# Side-chain replacements in a nanobody designed against an Ottowia DUF2190 family protein

The target is a DUF2190 family protein from an unclassified Ottowia, possibly a single domain of it.

Target sequence: MSALIPTVAHRGARNAATIELLDDGPGQAAIHLYESAGGALLAVRKLKKPCGILNAAGQIALQQADEDDLIAAGGDAAHGELVSASGVSVGEGSVTDGAGSGVFKLVSGTTLIAGGVLRLVEPALLG

Starting nanobody, numbered sequentially along the chain: QVQLVESGGGLVQAGGSLRLSCAASGFSISTYDMAWYRQAPGKEREWVAAISRDGSDTKYADSVKGRFTISRDNAKNTVYLQMNSLKPEDTAVYYCYVYAGYDYWGQGTQVTVSA

This is the structural model for those sequences.
């Protein structure tokens, strides 16, 4: 046993700080989607403000914005970046469909079509 | 305050070229992905090209591939769109775009391609 196992309260405290960081700014936090890290932007999935709510396990349940977002280009999303309400990068992770193990999971699969609808599988949990 | 200002539009004959510039202020483009969109009369705004923050990756709408080139000069805080082999269907107002907590759009620059 070499890893610290946080309590629910500790996980909640870390994740509350993440929500505050993401919501800090005049705009909305969002997830930017790419084919690969450092690639050209495919799409932006906007979040509400607050961008997430802590669940009973101390995880963030992300709150997706109601309006559809711009899908810039068709492509196969594989990488996502969390961007704060002021446009600051907060974190990144993999993208899969709902059957996969990605940090961000897309309802209609990872092949994005310009003008199409982009939604995360709910609940969209972080932490 | 974030501002994007497009320039370089104008009237050109089909087959001609134009180079659009997007000068950014209020932020450094070096940490942001940038894009060009266009809107023809009576149509919805459509994506044209995108460039990654370090310039290593570009993507283009099928209708402009091979004719348009997006580039950036982070030292000048400017994004470019080189448009070659222009066609009348390229006639539109061209907009520079960044997402930085908000959708930021420039005022647009008119491109008109005559037959």
């Amino acid at each position: 046993m070499s890893a610290l196992i946080p309590t629910v309260a500790h996980r909640g405290a870390r994740n509350a700080a993440t929500i505050e960081l993401l919501d800090d700014g005049p705009g909305q936090a969002a997830i930017h989607l790419y084919e690969s890290a450092g690639g050209a932007l495919l799409a932006v999935r906007k979040l509400k403000k607050p961008c997430g709510i802590l669940n009973a396990a101390g995880q963030i349940a992300l709150q997706q914005a109601d309006e559809d977002d711009l899908i810039a280009a068709g492509g196969d999303a594989a990488h996502g970046e969390l961007v704060s309400a002021s446009g600051v990068s907060v974190g990144e992770g993999s993208v899969t469909d709902g059957a996969g193990s990605g940090v961000f999971k897309l309802v209609s699969g990872t092949t994005l079509i310009a003008g199409g609808v982009l939604r995360l599988v709910e609940p969209a949990l972080l932490g | 305050q974030v501002q994007l200002v497009e320039s370089g539009g104008g009237l050109v004959q089909a087959g001609g070229s134009l180079r659009l510039s997007c000068a950014a202020s209020g932020f450094s483009i070096s940490t942001y992905d940038m894009a060009w969109y266009r809107q023809a009369p009576g149509k919805e705004r459509e994506w044209v090209a995108a460039i990654s923050r370090d310039g290593s990756d570009t993507k283009y709408a099928d209708s402009v591939k091979g004719r348009f080139t997006i580039s950036r000069d982070n030292a000048k805080n400017t994004v470019y769109l080189q448009m070659n082999s222009l066609k009348p269907e390229d006639t539109a107002v061209y907009y520079c775009y960044v997402y930085a907590g908000y959708d930021y759009w420039g005022q647009g620059t008119q491109v008109t391609v005559s037959a």

All structures and effects on binding described here are computational predictions, not measurements.

Round 1. Scoring D33N suggests essentially unchanged binding to the target. In CDR1 of the nanobody, Asp33 hydrogen-bonds to target Tyr34, packs against Tyr34 and Leu41, and lies near the like charge of Glu81. Asn33 removes that charge and keeps the hydrogen bond and the Leu41 contact, but loses the packing on Tyr34. Either the repulsion is minor or the two effects cancel. The starting design remains the baseline.

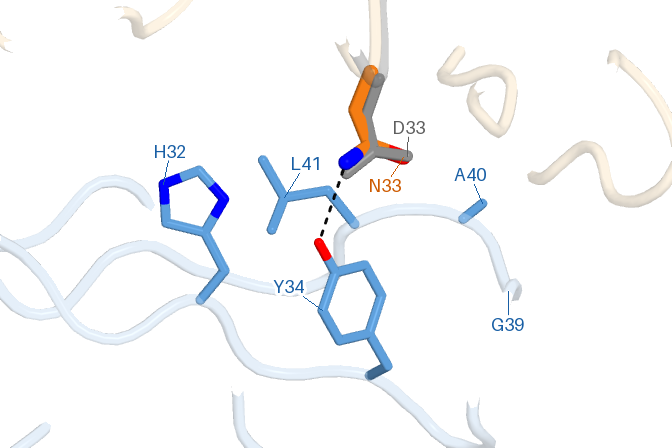
D33N near target Tyr34 and Leu41, with the old side chain in gray, the new one in orange and target residues in blue. Dashes in these pictures mark polar contacts in a single prediction; the text follows the consensus of the predictions, so the two can differ.

Round 2. D54E/T58I is evaluated for its effect on binding, and the prediction is unfavorable. Both positions lie in CDR2 at the margin of the interface, with 54 grazing target Gly38 and 58 grazing target Ala40, before and after replacement. The contacts do not explain the decline, and the pair is discarded.

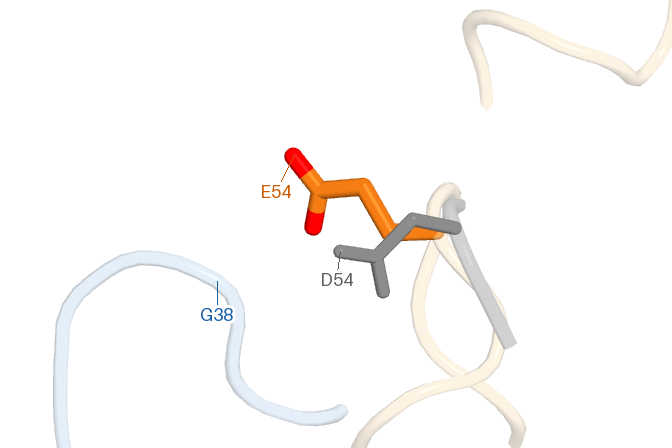
D54E beside target Gly38.

Round 3. For the D33S/A50P variant, binding to the target probably improves. Ser33 gives up the contacts with target Tyr34 and instead hydrogen-bonds to the backbone of Leu41, on which it still packs. In CDR2, Ala50 only brushes target Ala40 and Leu41, whereas Pro50 packs against Ala40 and Ala73. Nanobody Lys59 also trades its packing on Ala40 for a hydrogen bond to the backbone of target Gly74. A short hydroxyl side chain and a compact nonpolar ring plausibly fit closely against these target loops, although their contributions cannot be separated. This variant becomes the baseline.

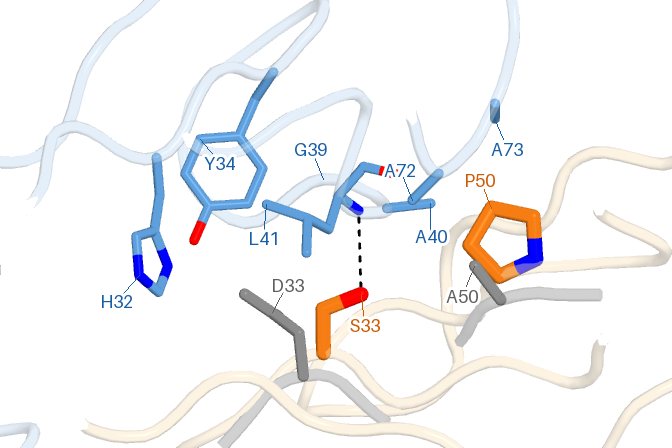
D33S/A50P with target Tyr34, Ala40, Leu41 and Ala73.

Round 4. Scoring Y102W suggests much poorer binding. Tyr102, in CDR3, packs on the target loop at Pro26 and Gly27 and hydrogen-bonds to the Pro26 backbone. With tryptophan, the nanobody can no longer be placed reliably on the target. The larger indole may not fit against this loop, and tyrosine is retained.

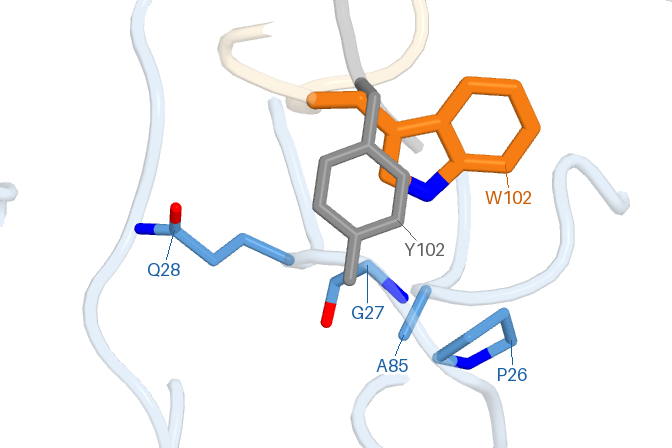
Y102W beside target Pro26 and Gly27.

Round 5. P50V/D57S/T58S is evaluated next, and the predicted effect is unfavorable. In CDR2, Val50 packs on target Ala40 and Leu41 but lacks proline's contact with Ala73. Asp57 packs on target Gly39 and hydrogen-bonds to the Ala40 backbone, while Ser57 merely grazes Ala40. Ser58 loses threonine's faint contact with that residue. Elsewhere, nanobody Ser52 gains packing on Ala40, and Tyr102 loses its hold on target Pro26. The lost hydrogen bonds and packing could account for the decline, but no single replacement can be blamed. The baseline stands.

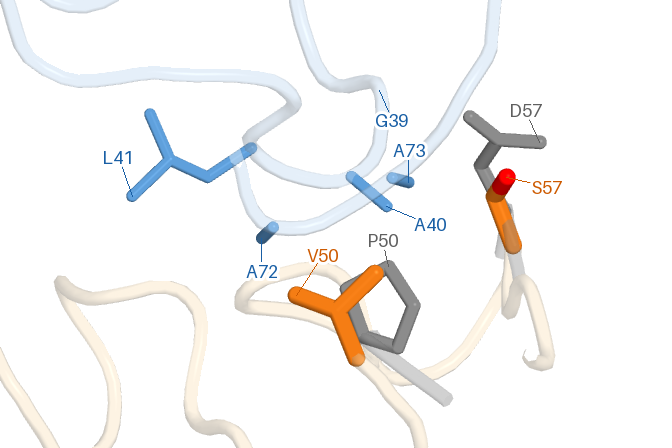
P50V and D57S with target Gly39, Ala40, Leu41 and Ala73.

Round 6. For the G101R variant, binding probably deteriorates sharply. Gly101, in CDR3, makes a backbone-to-backbone hydrogen bond with target Gln28, and the arginine variant yields no dependable model of the complex. The close approach may leave no room for a side chain, or may need a backbone conformation that favors glycine. Gly101 stays.

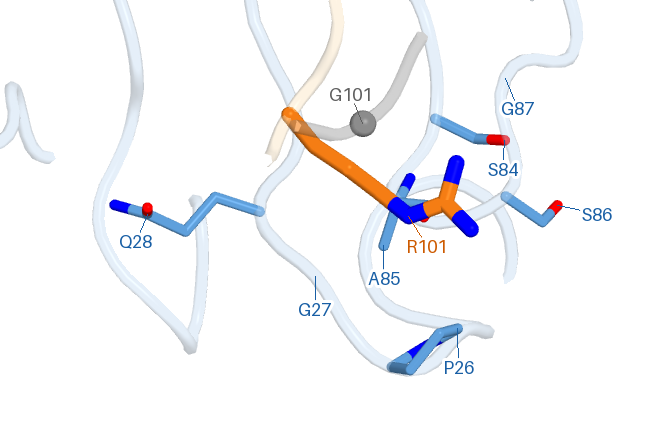
G101R among target Gln28 and the Ser84 to Gly87 segment.

Round 7. Scoring S33T suggests poorer binding. Thr33 packs on target Ala40 as well as Leu41, but loses the hydrogen bond from serine to the Leu41 backbone. The added methyl group may keep the hydroxyl from orienting toward its partner, and the extra packing apparently does not compensate. Serine is kept.

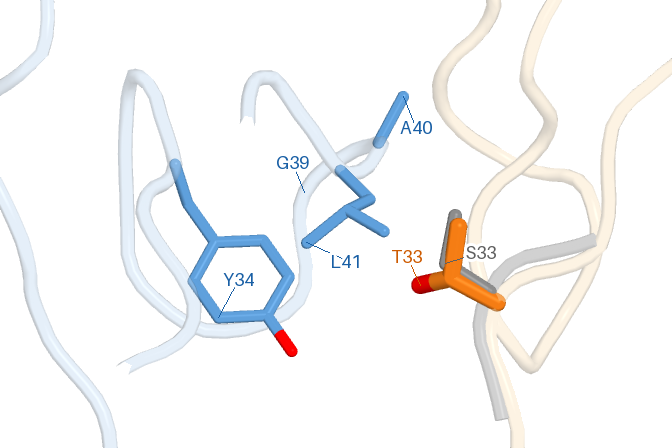
S33T beside target Ala40 and Leu41.

Round 8. K59N is evaluated, and the predicted effect on binding is strongly unfavorable. Lys59, in CDR2, forms a salt bridge with target Glu35, packs on Leu42 and Ala73, and hydrogen-bonds to the Gly74 backbone. The variant has no credible binding arrangement, presumably because asparagine lacks both the charge and the reach for these contacts. The baseline is unchanged.

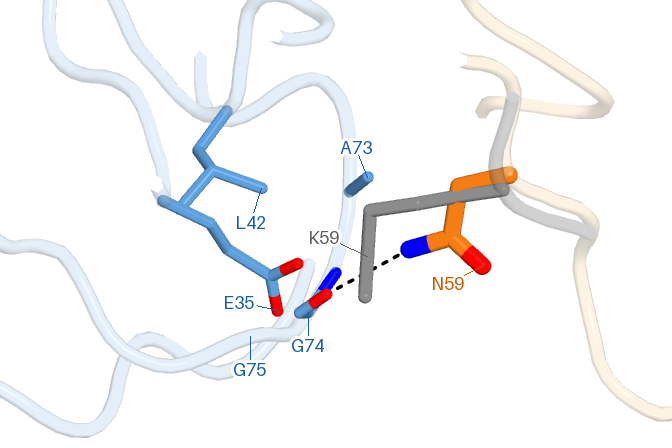
K59N with target Glu35, Leu42, Ala73 and Gly74.

Round 9. For the G101S/Y102F variant, binding probably deteriorates greatly. Serine adds a side chain where the nanobody backbone meets target Gln28, and phenylalanine removes the hydroxyl from the ring that lies on target Pro26 and Gly27. The complex is too uncertain for new contacts to be read. The result echoes the sensitivity of Gly101 in round 6, but this round alone cannot separate the replacements, and neither is carried forward.

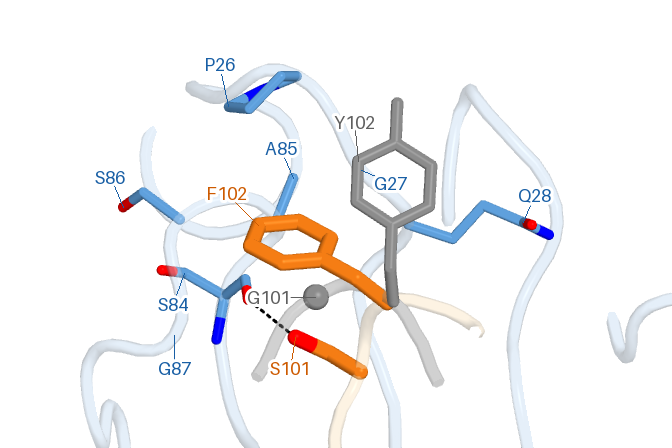
G101S/Y102F beside target Pro26, Gly27 and Gln28.

Round 10. Scoring R53T suggests far poorer binding. Arg53, in CDR2, hydrogen-bonds to Tyr34 and forms a salt bridge with Glu81, both on target strands. Threonine is short and neutral, so it is unlikely to replace these interactions, and the model finds no convincing placement for the variant. Arginine remains.

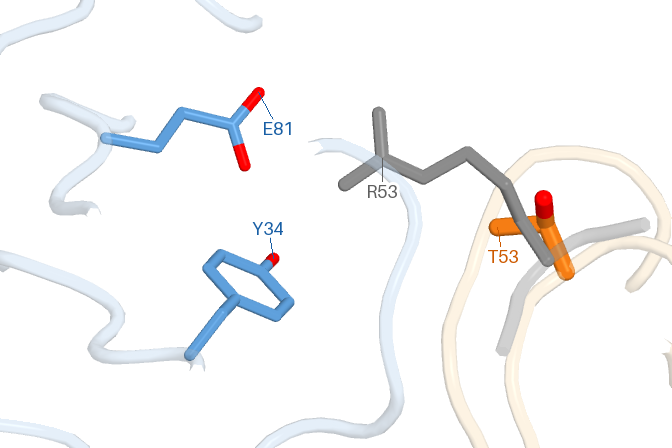
R53T with target Tyr34 and Glu81.

Round 11. I51V is evaluated for its effect on binding, and the prediction is about neutral. Isoleucine and valine at this CDR2 position both make only glancing contact with target Ala40, so shortening the side chain appears to matter little. The baseline keeps Ile51.

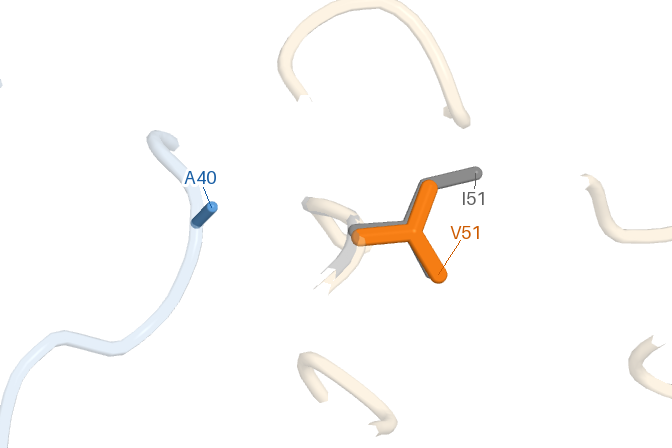
I51V near target Ala40.

Round 12. For the S33G/P50G/Y99R variant, binding probably deteriorates severely, and no trustworthy complex emerges. The glycines remove the side chains that engage target Ala40, Leu41 and Ala73. In CDR3, Tyr99 hydrogen-bonds to the backbone of target Gln28 and packs on the strand residues Ala30, His32, Val44 and Lys46, so arginine there could bring a positive charge near Lys46. Lost packing, added flexibility and repulsion are all possible causes. The variant is discarded.

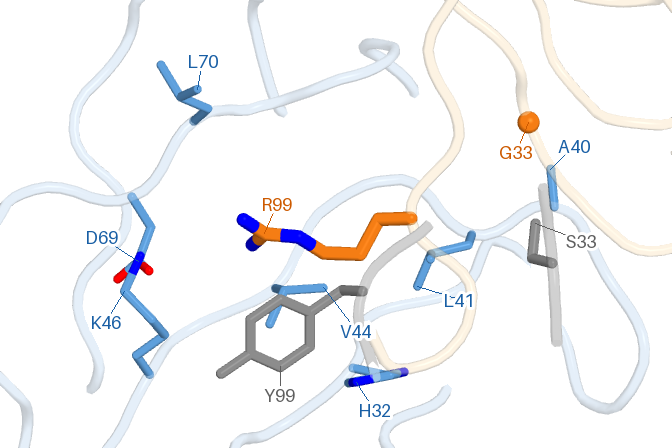
Y99R and S33G with target His32, Leu41, Val44 and Lys46.

Round 13. Scoring S33Q/D57L/K59S suggests much poorer binding, with no reliable geometry for the complex. Glutamine is considerably longer than the serine that bonds to the target Leu41 backbone. Leucine has no polar side-chain group to offer the Ala40 backbone, and serine cannot form the salt bridge with Glu35. Given round 8, losing Lys59 may be enough to explain the outcome. The baseline stands.

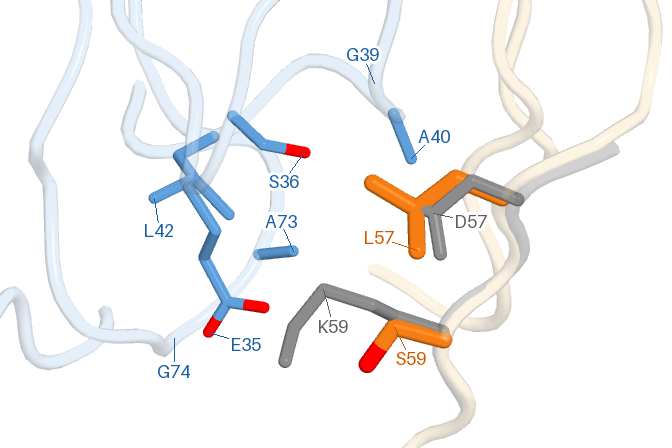
K59S and D57L, overlaid on the earlier design's pose, with target Glu35, Ala40, Leu42 and Gly74.

Round 14. T31S/Y32N/Y102F is evaluated, and the predicted effect is favorable. In CDR1, position 31 has no persistent target contact with either side chain, and Asn32 gives up the packing and backbone hydrogen bond that tyrosine makes with target Gly87. Phe102 keeps the packing on target Pro26 and Gly27 but loses the hydrogen bond to Pro26. Since contacts are only lost, they do not explain the gain. Phenylalanine is tolerated here, however, which points to G101S as the likelier problem in round 9. All three replacements enter the baseline.

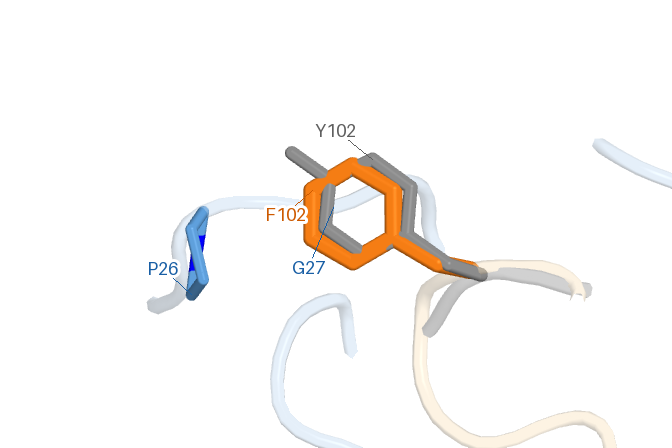
Y102F beside target Pro26 and Gly27.

Round 15. For the Y99N variant, binding probably improves. Asn99 hydrogen-bonds to target His32 and still packs on His32 and Val44, while giving up tyrosine's hydrogen bond to the Gln28 backbone and its packing on Ala30 and Lys46. A compact amide paired with the histidine may suit this strand surface better than a bulky ring, despite touching less of it. This variant becomes the baseline.

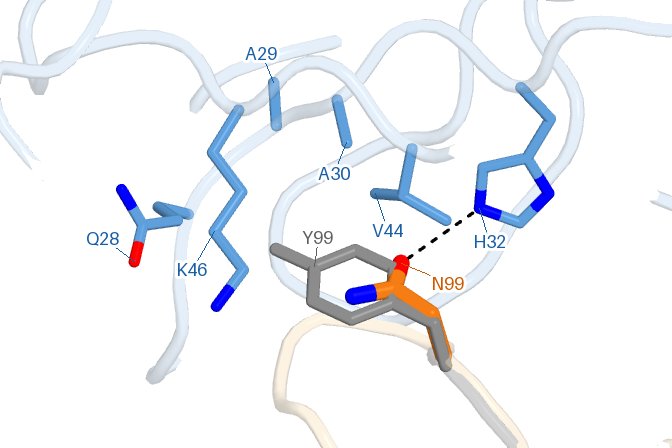
Y99N with target Gln28, Ala30, His32, Val44 and Lys46.

Round 16. Scoring I51L/R53T/F102R suggests far poorer binding, and the nanobody's position on the target becomes uncertain. Ile51 is marginal to the interface, but R53T again removes the partner of target Tyr34 and Glu81, and F102R replaces the ring on target Pro26 and Gly27 with a flexible, charged chain. R53T alone has a similarly large effect in round 10, so little can be concluded about the other two. None is kept.

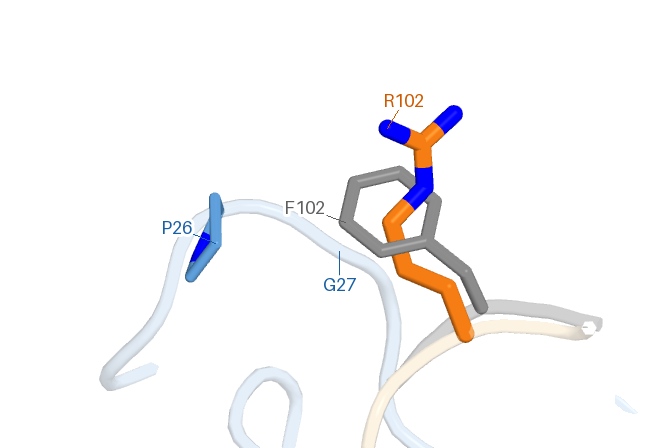
F102R, overlaid on the earlier design's pose, beside target Pro26 and Gly27.

Round 17. P50A/D57Y/A100G is evaluated, and the predicted effect is strongly unfavorable, with no dependable complex. Alanine removes the proline ring that now packs on target Ala40, Leu41 and Ala73. Tyrosine puts a bulky ring where Asp57 lies against target Gly39 and bonds to the Ala40 backbone. Glycine may loosen CDR3 at Ala100, which only skims target Ser86 and Gly87. These effects cannot be separated, and the baseline is retained.

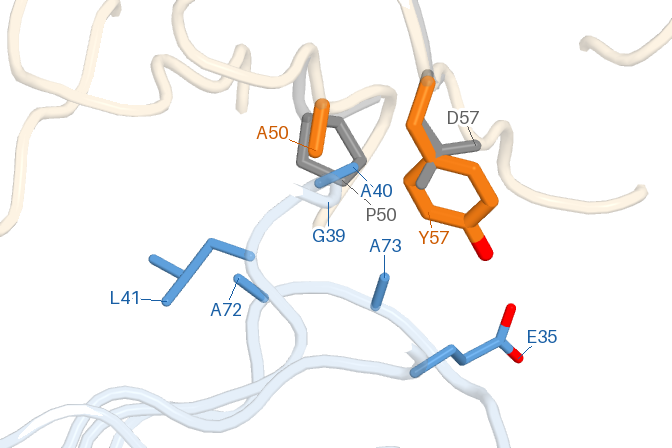
P50A/D57Y, overlaid on the earlier design's pose, with target Gly39, Ala40, Leu41 and Ala73.

The best design overall is the round 15 variant, which carries T31S/Y32N/D33S/A50P/Y99N/Y102F. It is predicted to bind far better than the starting nanobody, and its interface is modelled with confidence.

Final sequence: QVQLVESGGGLVQAGGSLRLSCAASGFSISSNSMAWYRQAPGKEREWVAPISRDGSDTKYADSVKGRFTISRDNAKNTVYLQMNSLKPEDTAVYYCYVNAGFDYWGQGTQVTVSA

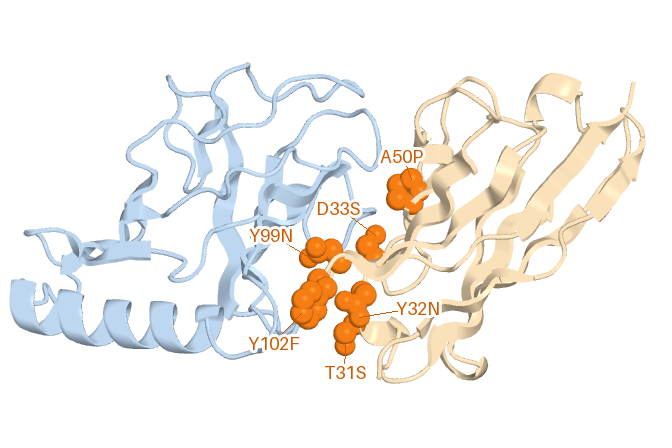
The final complex, with the target in pale blue, the nanobody in pale orange and side chains that differ from the start as orange spheres.

Against this target, the predictions favor long, positively charged side chains at nanobody positions 53 and 59, where arginine reaches target Tyr34 and Glu81 and lysine reaches Glu35. Along the target loop from Gly39 to Leu41, they favor compact residues: Ser33 and Asp57 for backbone hydrogen bonds, and Pro50 for packing that extends to Ala73. The evidence for positions 50 and 57 comes only from combined replacements.

In CDR3, the preferred set is Asn99 against target His32, Gly101 against the Gln28 backbone, and a phenylalanine or tyrosine ring at 102 on Pro26 and Gly27. Nanobody Asp103 pairs with target Lys46, while Tyr37, Trp47, Tyr97 and Trp105 cover the nonpolar patch at target Leu70, Ala72 and Ala73. These contacts persist from start to finish but are not tested by replacement.

The predictions argue against short neutral residues at 53 or 59, a side chain at 101, tryptophan at 102 and threonine at 33. They do not reward extra contact for its own sake, since the best design has smaller side chains at 32 and 99 than the start, and touches less of the target at both.